# Reviewing a minibinder against a YecA family protein

The binder covers a broad, mostly helical surface of a YecA family protein from Gammaproteobacteria, where nonpolar patches lie among acidic side chains and exposed loops.

The target sequence, which may be one domain of the protein: MLSPAELHGCLCGLLGGGLRGGEEALMAELEQALDISLHGSMADAVGTLRARAVESIGEGSFDFQPLLPDEELELSQRIEAMAQWCRGFLSGYAQARVKSEGQGDAVLPDSAEALRDFAAISQAAIDDDEEEDSNAAEEAYYELYEYLRVAAMNVMLDAGVGGDAPVPRSNDG

The starting binder, with 83 residues and four helices: MRRSPLTEAIAEILASGGGEDAVDRYLNPSSLSLEELEELARDLDERDIRYLERLIEYMREKGEDPEEFEEMAEYYRRRLRRR

Structure prediction before any mutation:
């Protein structure tokens, strides 16, 4: 069963790792990184997610959000989805770099640091029984969520997502 | 289990800049307890502030309004000062 969180994480990771090309290139790399087949409505959904990620990171409000479940799921399920998102991001980032053959294109120190944090989060799992003291755990989840959002945006911005050649100052002429 | 080329690429990325401990944890996964998760969240506050400040700078360079992220950064700075 394909996890939406893992798919979205991998999509963002591919972008953050410097994947070039359009929607078709993204589909192919997602299929390789996640070992899945994309077609039909699932492929359409990926195209929509790609467009939203790119639009939410450049010009505009910088309103990118990782695709994670909301409070209607139990905390353990939300943490698992967050871990899945991080695993996907790592896979996508690495896949994009393998495709570029690992040339001395910048392992940016800040990106490596964020990816190490994502790797740590990807190990998160709690038992359903451990949810008894949920206030502190809920706060930890939201703090990790906000960190994940902000760190992911930084990695993708550093890769040029949402901006390419110098962005024209106002009134693009 | 033989590591895939993708797993090796991830390990190399994590190891950069002295991250060998992160590589060990990634290649030898274990569940984080709730207490460890809470510790991880606390450990990230300073990096979160730094990344927010970088976003604010990106936005200002583009002529965008960074108010949301300035408020987030101020919130985390106040939290750090209470500790």
């Amino acid at each position: 069963m394909l996890s939406p969180a893992e798919l979205h994480g991998c999509l963002c990771g591919l972008l953050g790792g410097g994947l070039r090309g359009g929607e078709e290139a993204l589909m192919a790399e997602l299929e390789q990184a996640l070992d899945i087949s994309l077609h039909g409505s699932m492929a359409d959904a990926v195209g929509t997610l790609r467009a939203r990620a790119v639009e939410s990171i450049g010009e505009g409000s910088f309103d990118f959000q990782p695709l994670l479940p909301d409070e209607e799921l139990e905390l353990s399920q939300r943490i698992e989805a967050m871990a899945q998102w991080c695993r996907g991001f790592l896979s996508g980032y690495a896949q994009a770099r393998v495709k570029s053959e690992g040339q001395g294109d910048a392992v940016l120190p800040d990106s490596a640091e964020a990816l190490r944090d994502f790797a740590a989060i990807s190990q998160a799992a709690i038992d359903d029984d451990e949810e008894e003291d949920s206030n502190a755990a809920e706060e930890a989840y939201y703090e990790l969520y906000e960190y994940l959002r902000v760190a992911a945006m930084n990695v993708m911005l550093d890769a040029g997502v949402g901006g390419d050649a110098p962005v024209p100052r106002s009134n693009d002429g | 289990m033989r590591r895939s080329p993708l797993t090796e690429a991830i390990a190399e990325i994590l190891a950069s800049g002295g991250g060998e401990d992160a590589v060990d944890r990634y290649l030898n996964p274990s569940s984080l307890s709730l207490e460890e998760l809470e510790e991880l969240a606390r450990d990230l506050d300073e990096r979160d502030i730094r990344y927010l400040e970088r976003l604010i700078e990106y936005m200002r360079e583009k002529g965008e309004d960074p108010e949301e992220f300035e408020e987030m950064a101020e919130y985390y700075r106040r939290r750090l000062r209470r500790r």

Every structure and binding outcome here is computed, and nothing has been measured. Each mutant is made from the best design so far, called the reference, and compared with it. All replacements are in the binder.

## G to V at position 17

G to V at position 17 seems to enhance predicted affinity. The glycine, in helix 1, has no steady target contact, whereas valine lies against target V107, A112 and R116. A backbone hydrogen bond to R116 now comes from position 17, while those from binder L14 and S16 disappear. The gain plausibly comes from covering unused nonpolar surface. This mutant becomes the reference.

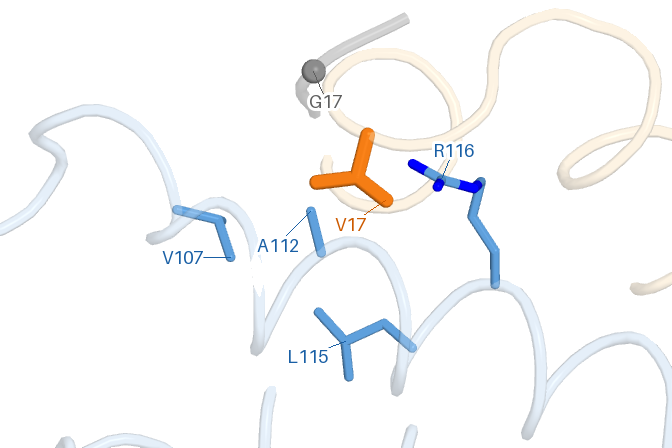
G to V at position 17, with the old residue in gray, the new one in orange and target V107, A112, L115 and R116 in blue. Each close-up shows one of several predicted models, with close polar atoms joined by dashes; a bond that most other predictions lack is treated as absent in the text.

## L to Y at position 40 and K to Y at position 62

What is modeled here is a pair of tyrosine replacements in helix 3, and they appear to leave binding unaffected. Position 40 trades nonpolar contact with target I121 and L144 for a hydrogen bond to D117. At position 62, lysine meets target E59 and G60, while tyrosine spreads over G58, E59, F62 and A165 and bonds to the G162 backbone. Gains and losses may cancel, and neither replacement is kept.

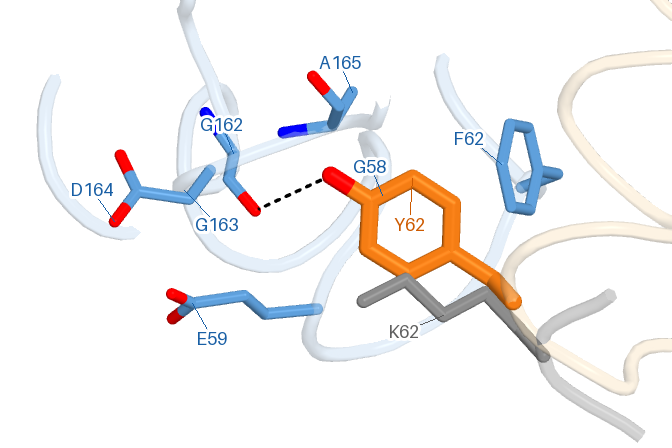
K to Y at position 62, with target G58, E59, F62, G162 and A165.

## S to I at position 31 and D to H at position 48

In this model, the two replacements appear to leave the binder better at binding the target. In the binder's loop, serine only grazes target A125, while isoleucine rests against A125 and I126. In helix 3, histidine keeps the aspartate's contact with target Y147 and adds E146 and V150. Either the added nonpolar contact or the removal of a negative charge near E146 could explain the gain. Both replacements enter the reference.

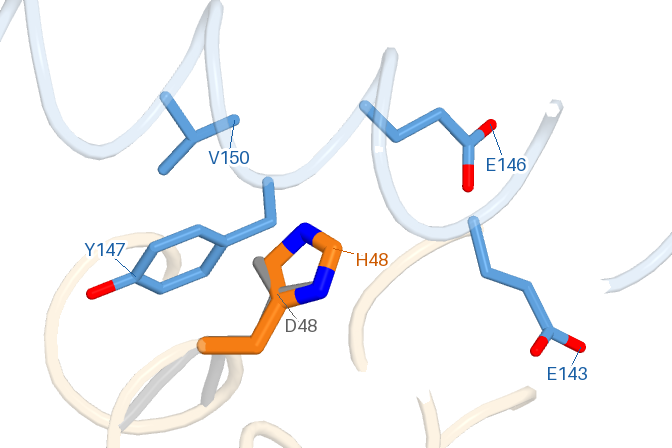
D to H at position 48, with target E143, E146, Y147 and V150.

## I to V at position 10

Due to I to V at position 10, the predicted interaction is reinforced. The shorter side chain in helix 1 keeps target L90 and A94 and lets go of S91. Binder L14 now reaches target L90, and binder Y26 reaches target R87, suggesting that less bulk lets the neighbors settle closer. Valine is carried forward.

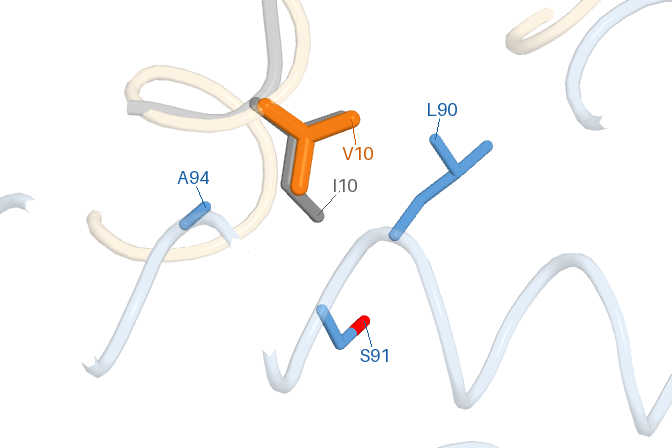
I to V at position 10, with target L90, S91 and A94.

## L to I at position 6 and S to E at position 16

These helix 1 replacements seem to leave predicted affinity intact. Isoleucine retains the leucine's contacts with target S91, A94 and Q95 but loses A33. The serine has no steady partner, and glutamate merely brushes target A106 and V107. The reference is unchanged.

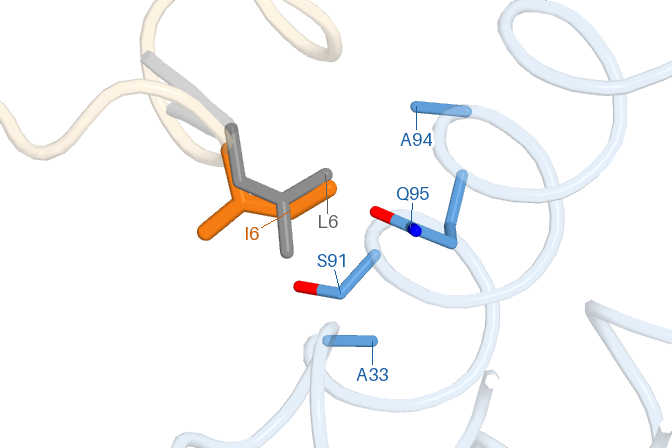
L to I at position 6, with target A33, S91, A94 and Q95.

## S to E at position 16

Modeled alone, S to E at position 16 appears to leave binding unaffected. Glutamate again only skims target A106 and V107, where serine makes no lasting contact. The position probably lies too far toward the rim to matter much, and serine stays.

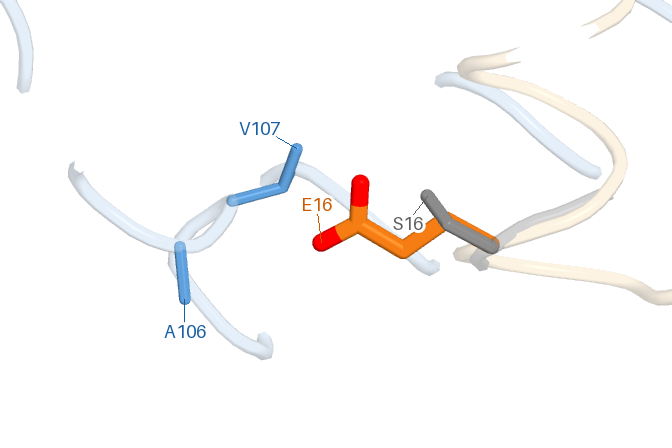
S to E at position 16, with target A106 and V107.

## L to I at position 6

In this model, L to I at position 6 alone leaves the binder no better or worse at binding. Contact with target A33 is lost, while S91, A94 and Q95 remain covered. This patch seems to accept either branching pattern, and the reference keeps leucine.

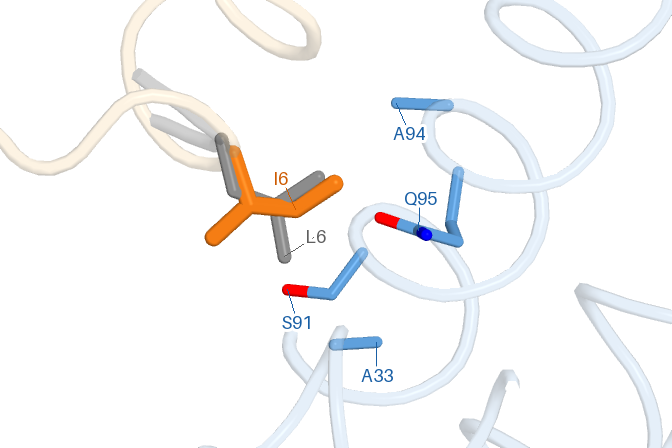
L to I at position 6, beside target A33, S91, A94 and Q95.

## K to Q at position 62

With K to Q at position 62, the predicted interaction is undisturbed. Lysine hydrogen-bonds to the backbone of target G58 and lies along E59 and G60, which glutamine hardly reaches. That bond evidently contributes little, perhaps because water can substitute for it. Glutamine is not kept.

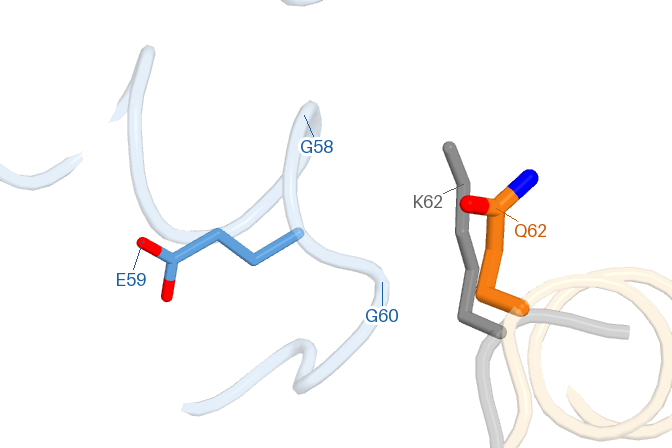
K to Q at position 62, with target G58, E59 and G60.

## L to F at position 32, L to R at 34, Y to F at 51 and Y to R at 58

Together, these four replacements seem to enhance predicted affinity. Binder F32 preserves the leucine's contact with target A124 and its backbone bond to A125, and adds Q123. In helix 3, binder R34 keeps target A137, gains I126 and bonds to the D127 backbone.

Binder F51 sits where the tyrosine does, among target D110, A114, Y147, A151 and N154, without the hydroxyl's bonds to the D110 and A114 backbones. Binder R58 gives up target G60 and F62, keeps L157, and forms a salt bridge with D158 and a hydrogen bond to N154, which binder R54 loses. Added positive charge should suit this acidic surface, but no single replacement can be credited. All four join the reference.

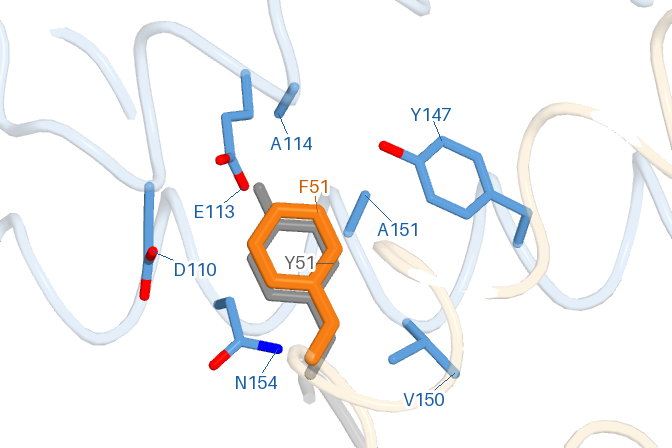
Y to F at position 51, with target D110, A114, Y147, A151 and N154.

## A to R at position 41 and F to Y at position 69

When this pair is modeled, binding appears unaffected. Arginine keeps the alanine's contacts with target A140 and L144 and adds a salt bridge to E143. In helix 4, tyrosine loses target V150 but hydrogen-bonds to R149 and the F62 backbone, while binder E68 loses its salt bridge to target R149. The new polar contacts may only offset those losses, and the reference stands.

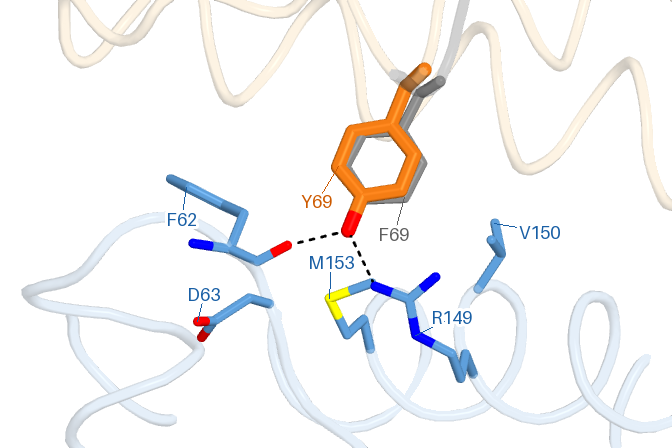
F to Y at position 69, with target F62, R149, V150 and M153.

## A to L at position 9 and S to K at position 30

In this model, the mutant appears no better or worse at binding the target. Leucine rests on target A94 and V98, which alanine scarcely reaches, but binder L6 loses A94, so coverage may simply be redistributed. Lysine keeps the serine's backbone bonds to target Q123 and A125 and also leans against Q123. Neither replacement is retained.

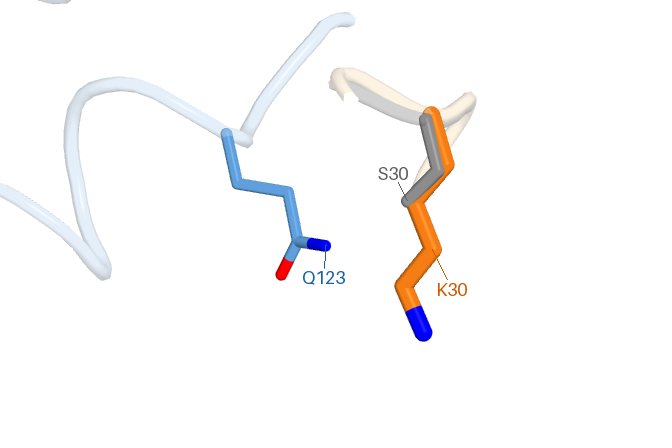
S to K at position 30, with target Q123.

## A to R at position 41

With A to R at position 41 alone, the computed interaction is undisturbed. Target A140 and L144 stay in contact, and the salt bridge to E143 forms again. The cost of immobilizing and dehydrating a long charged side chain may cancel the attraction. Alanine stays.

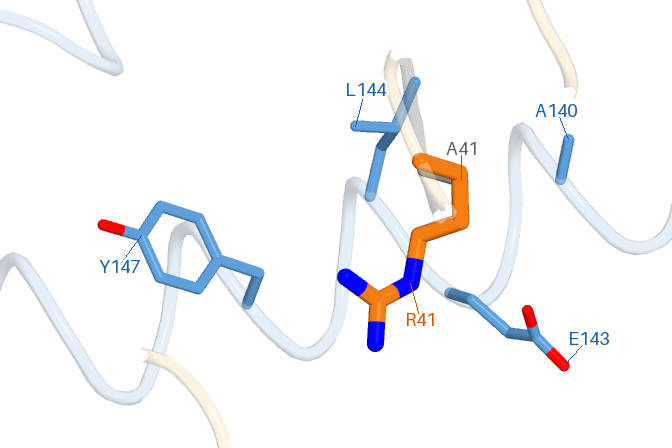
A to R at position 41, with target A140, E143, L144 and Y147.

## S to D at position 30 and R to E at position 47

These acidic replacements seem to leave predicted affinity intact. Aspartate preserves the bonds to target Q123 and A125, as serine and lysine do, consistent with position 30 working through its backbone. At position 47 in helix 3, glutamate loses the arginine's salt bridge to target D117 and puts negative charge near E113 and D117. The contacts do not explain why this is tolerated. The reference is unchanged.

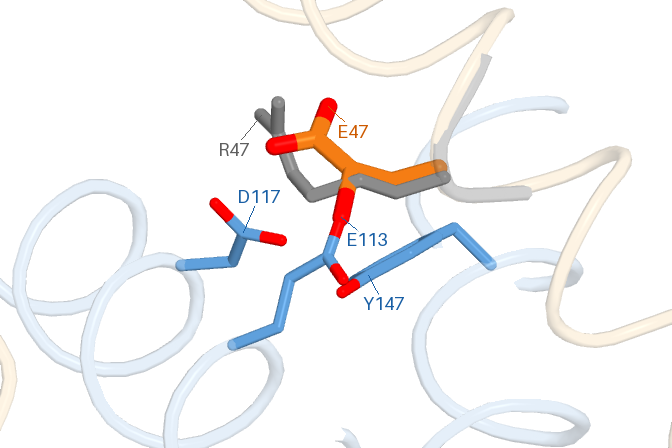
R to E at position 47, with target E113, D117 and Y147.

## L to Y at position 6, I to V at 13, F to T at 51 and K to Y at 62

What is modeled here is a set of four replacements, and it appears to impair binding severely. Binder Y6 leaves target S91 and A94 for Q32, and binder V13 loses target R97. Binder T51 touches target V150 and A151 but gives up the ring's contacts with D110, A114 and Y147. Binder Y62 extends from target F62 to G58, E59, L157 and D164.

Emptying the aromatic site at position 51 is a plausible cause, though the helix 1 losses may contribute and no mutant separates them. None of the four is kept.

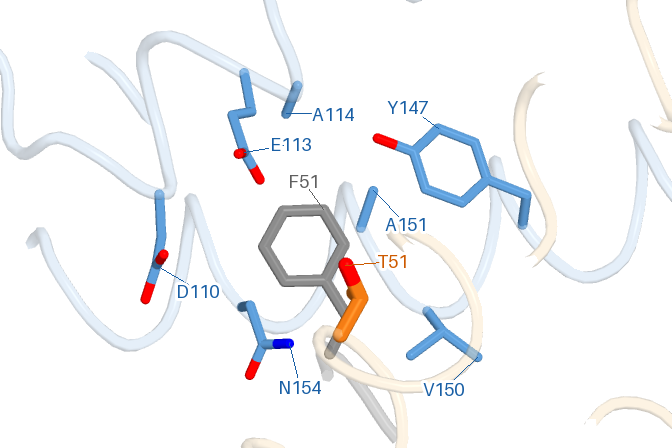
F to T at position 51, with target D110, A114, Y147, V150 and A151.

## V to I at position 10

In this model, V to I at position 10 appears to leave the binder worse at binding. Isoleucine regains target S91 alongside L90 and A94. Elsewhere, binder V17 and N28 lose their backbone bonds to target R116 and Q123, and binder R47 comes near the like charge of target R116, although new salt bridges also form. Both directions of this swap suggest that the extra bulk disturbs the seating of helix 1. Valine stays.

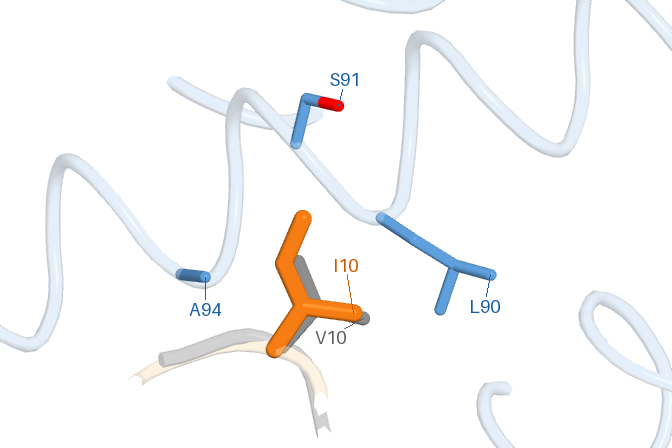
V to I at position 10, with target L90, S91 and A94.

## I to P at position 31, E to I at 38, M to V at 59 and K to R at 62

Due to these four replacements, the predicted interaction is undermined. Proline keeps little of the isoleucine's contact with target A125, and binder N28 and S30 lose backbone bonds to target Q123 and A125, respectively. Binder I38 adds target A137 to A136 and A140, binder V59 still meets target F62, and binder R62 gains a bond to the target G58 backbone and a salt bridge with D164. Proline may distort the loop, but its effect is not isolated. The reference stands.

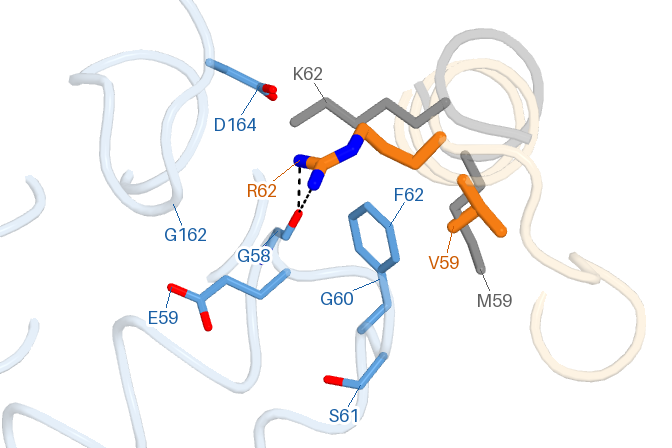
K to R at position 62 and M to V at position 59, with target G58, F62 and D164.

## L to I at position 6 in the current reference

In this background, L to I at position 6 seems to leave predicted affinity intact. Isoleucine keeps target A33, S91 and Q95, this time losing A94. The two aliphatic side chains again look interchangeable, and leucine remains.

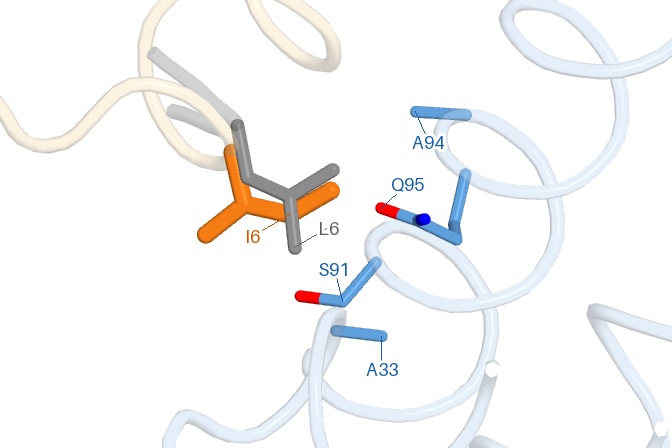
L to I at position 6 in the current reference, with target A33, S91, A94 and Q95.

## The resulting design

The best design is the reference established by the replacements at positions 32, 34, 51 and 58. It differs from the start by carrying V10, V17, I31, F32, R34, H48, F51 and R58. It is predicted to bind far better than the starting binder, and its interface is modeled with confidence.

Its sequence: MRRSPLTEAVAEILASVGGEDAVDRYLNPSIFSREELEELARDLDERHIRFLERLIERMREKGEDPEEFEEMAEYYRRRLRRR

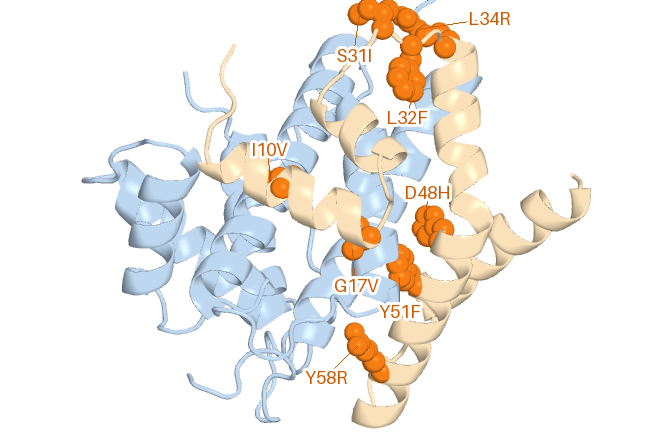
The final complex, with the target in pale blue, the binder in pale orange and side chains that differ from the start as orange spheres.

## What this target wants from a binder

The predictions favor an aliphatic face on helix 1, with binder positions 6, 10, 13 and 14 covering the area around target L90 and A94. The clearest evidence, from single replacements, supports valine over isoleucine at position 10 and valine over glycine at position 17.

In the binder's loop, they favor backbone pairing with target Q123 and A125. Position 30 accepts varied side chains, while hydrophobic residues at 31 and 32 belong to improved combinations.

Along helix 3, the favored design places leucines at 37, 40, 44, 52 and 55 on largely nonpolar surface, with histidine at 48 and phenylalanine at 51 against target Y147. Arginines at 34, 54 and 58 meet acidic stretches of the target. Support for the new residues here comes only from grouped replacements.

The predictions argue for avoiding extra bulk at position 10 and, less certainly, proline at 31 or a small polar residue at 51. They give little reason to pursue charge pairing alone, since neither adding a salt bridge at position 41 nor losing one at 47 shifts predicted binding in these mutants.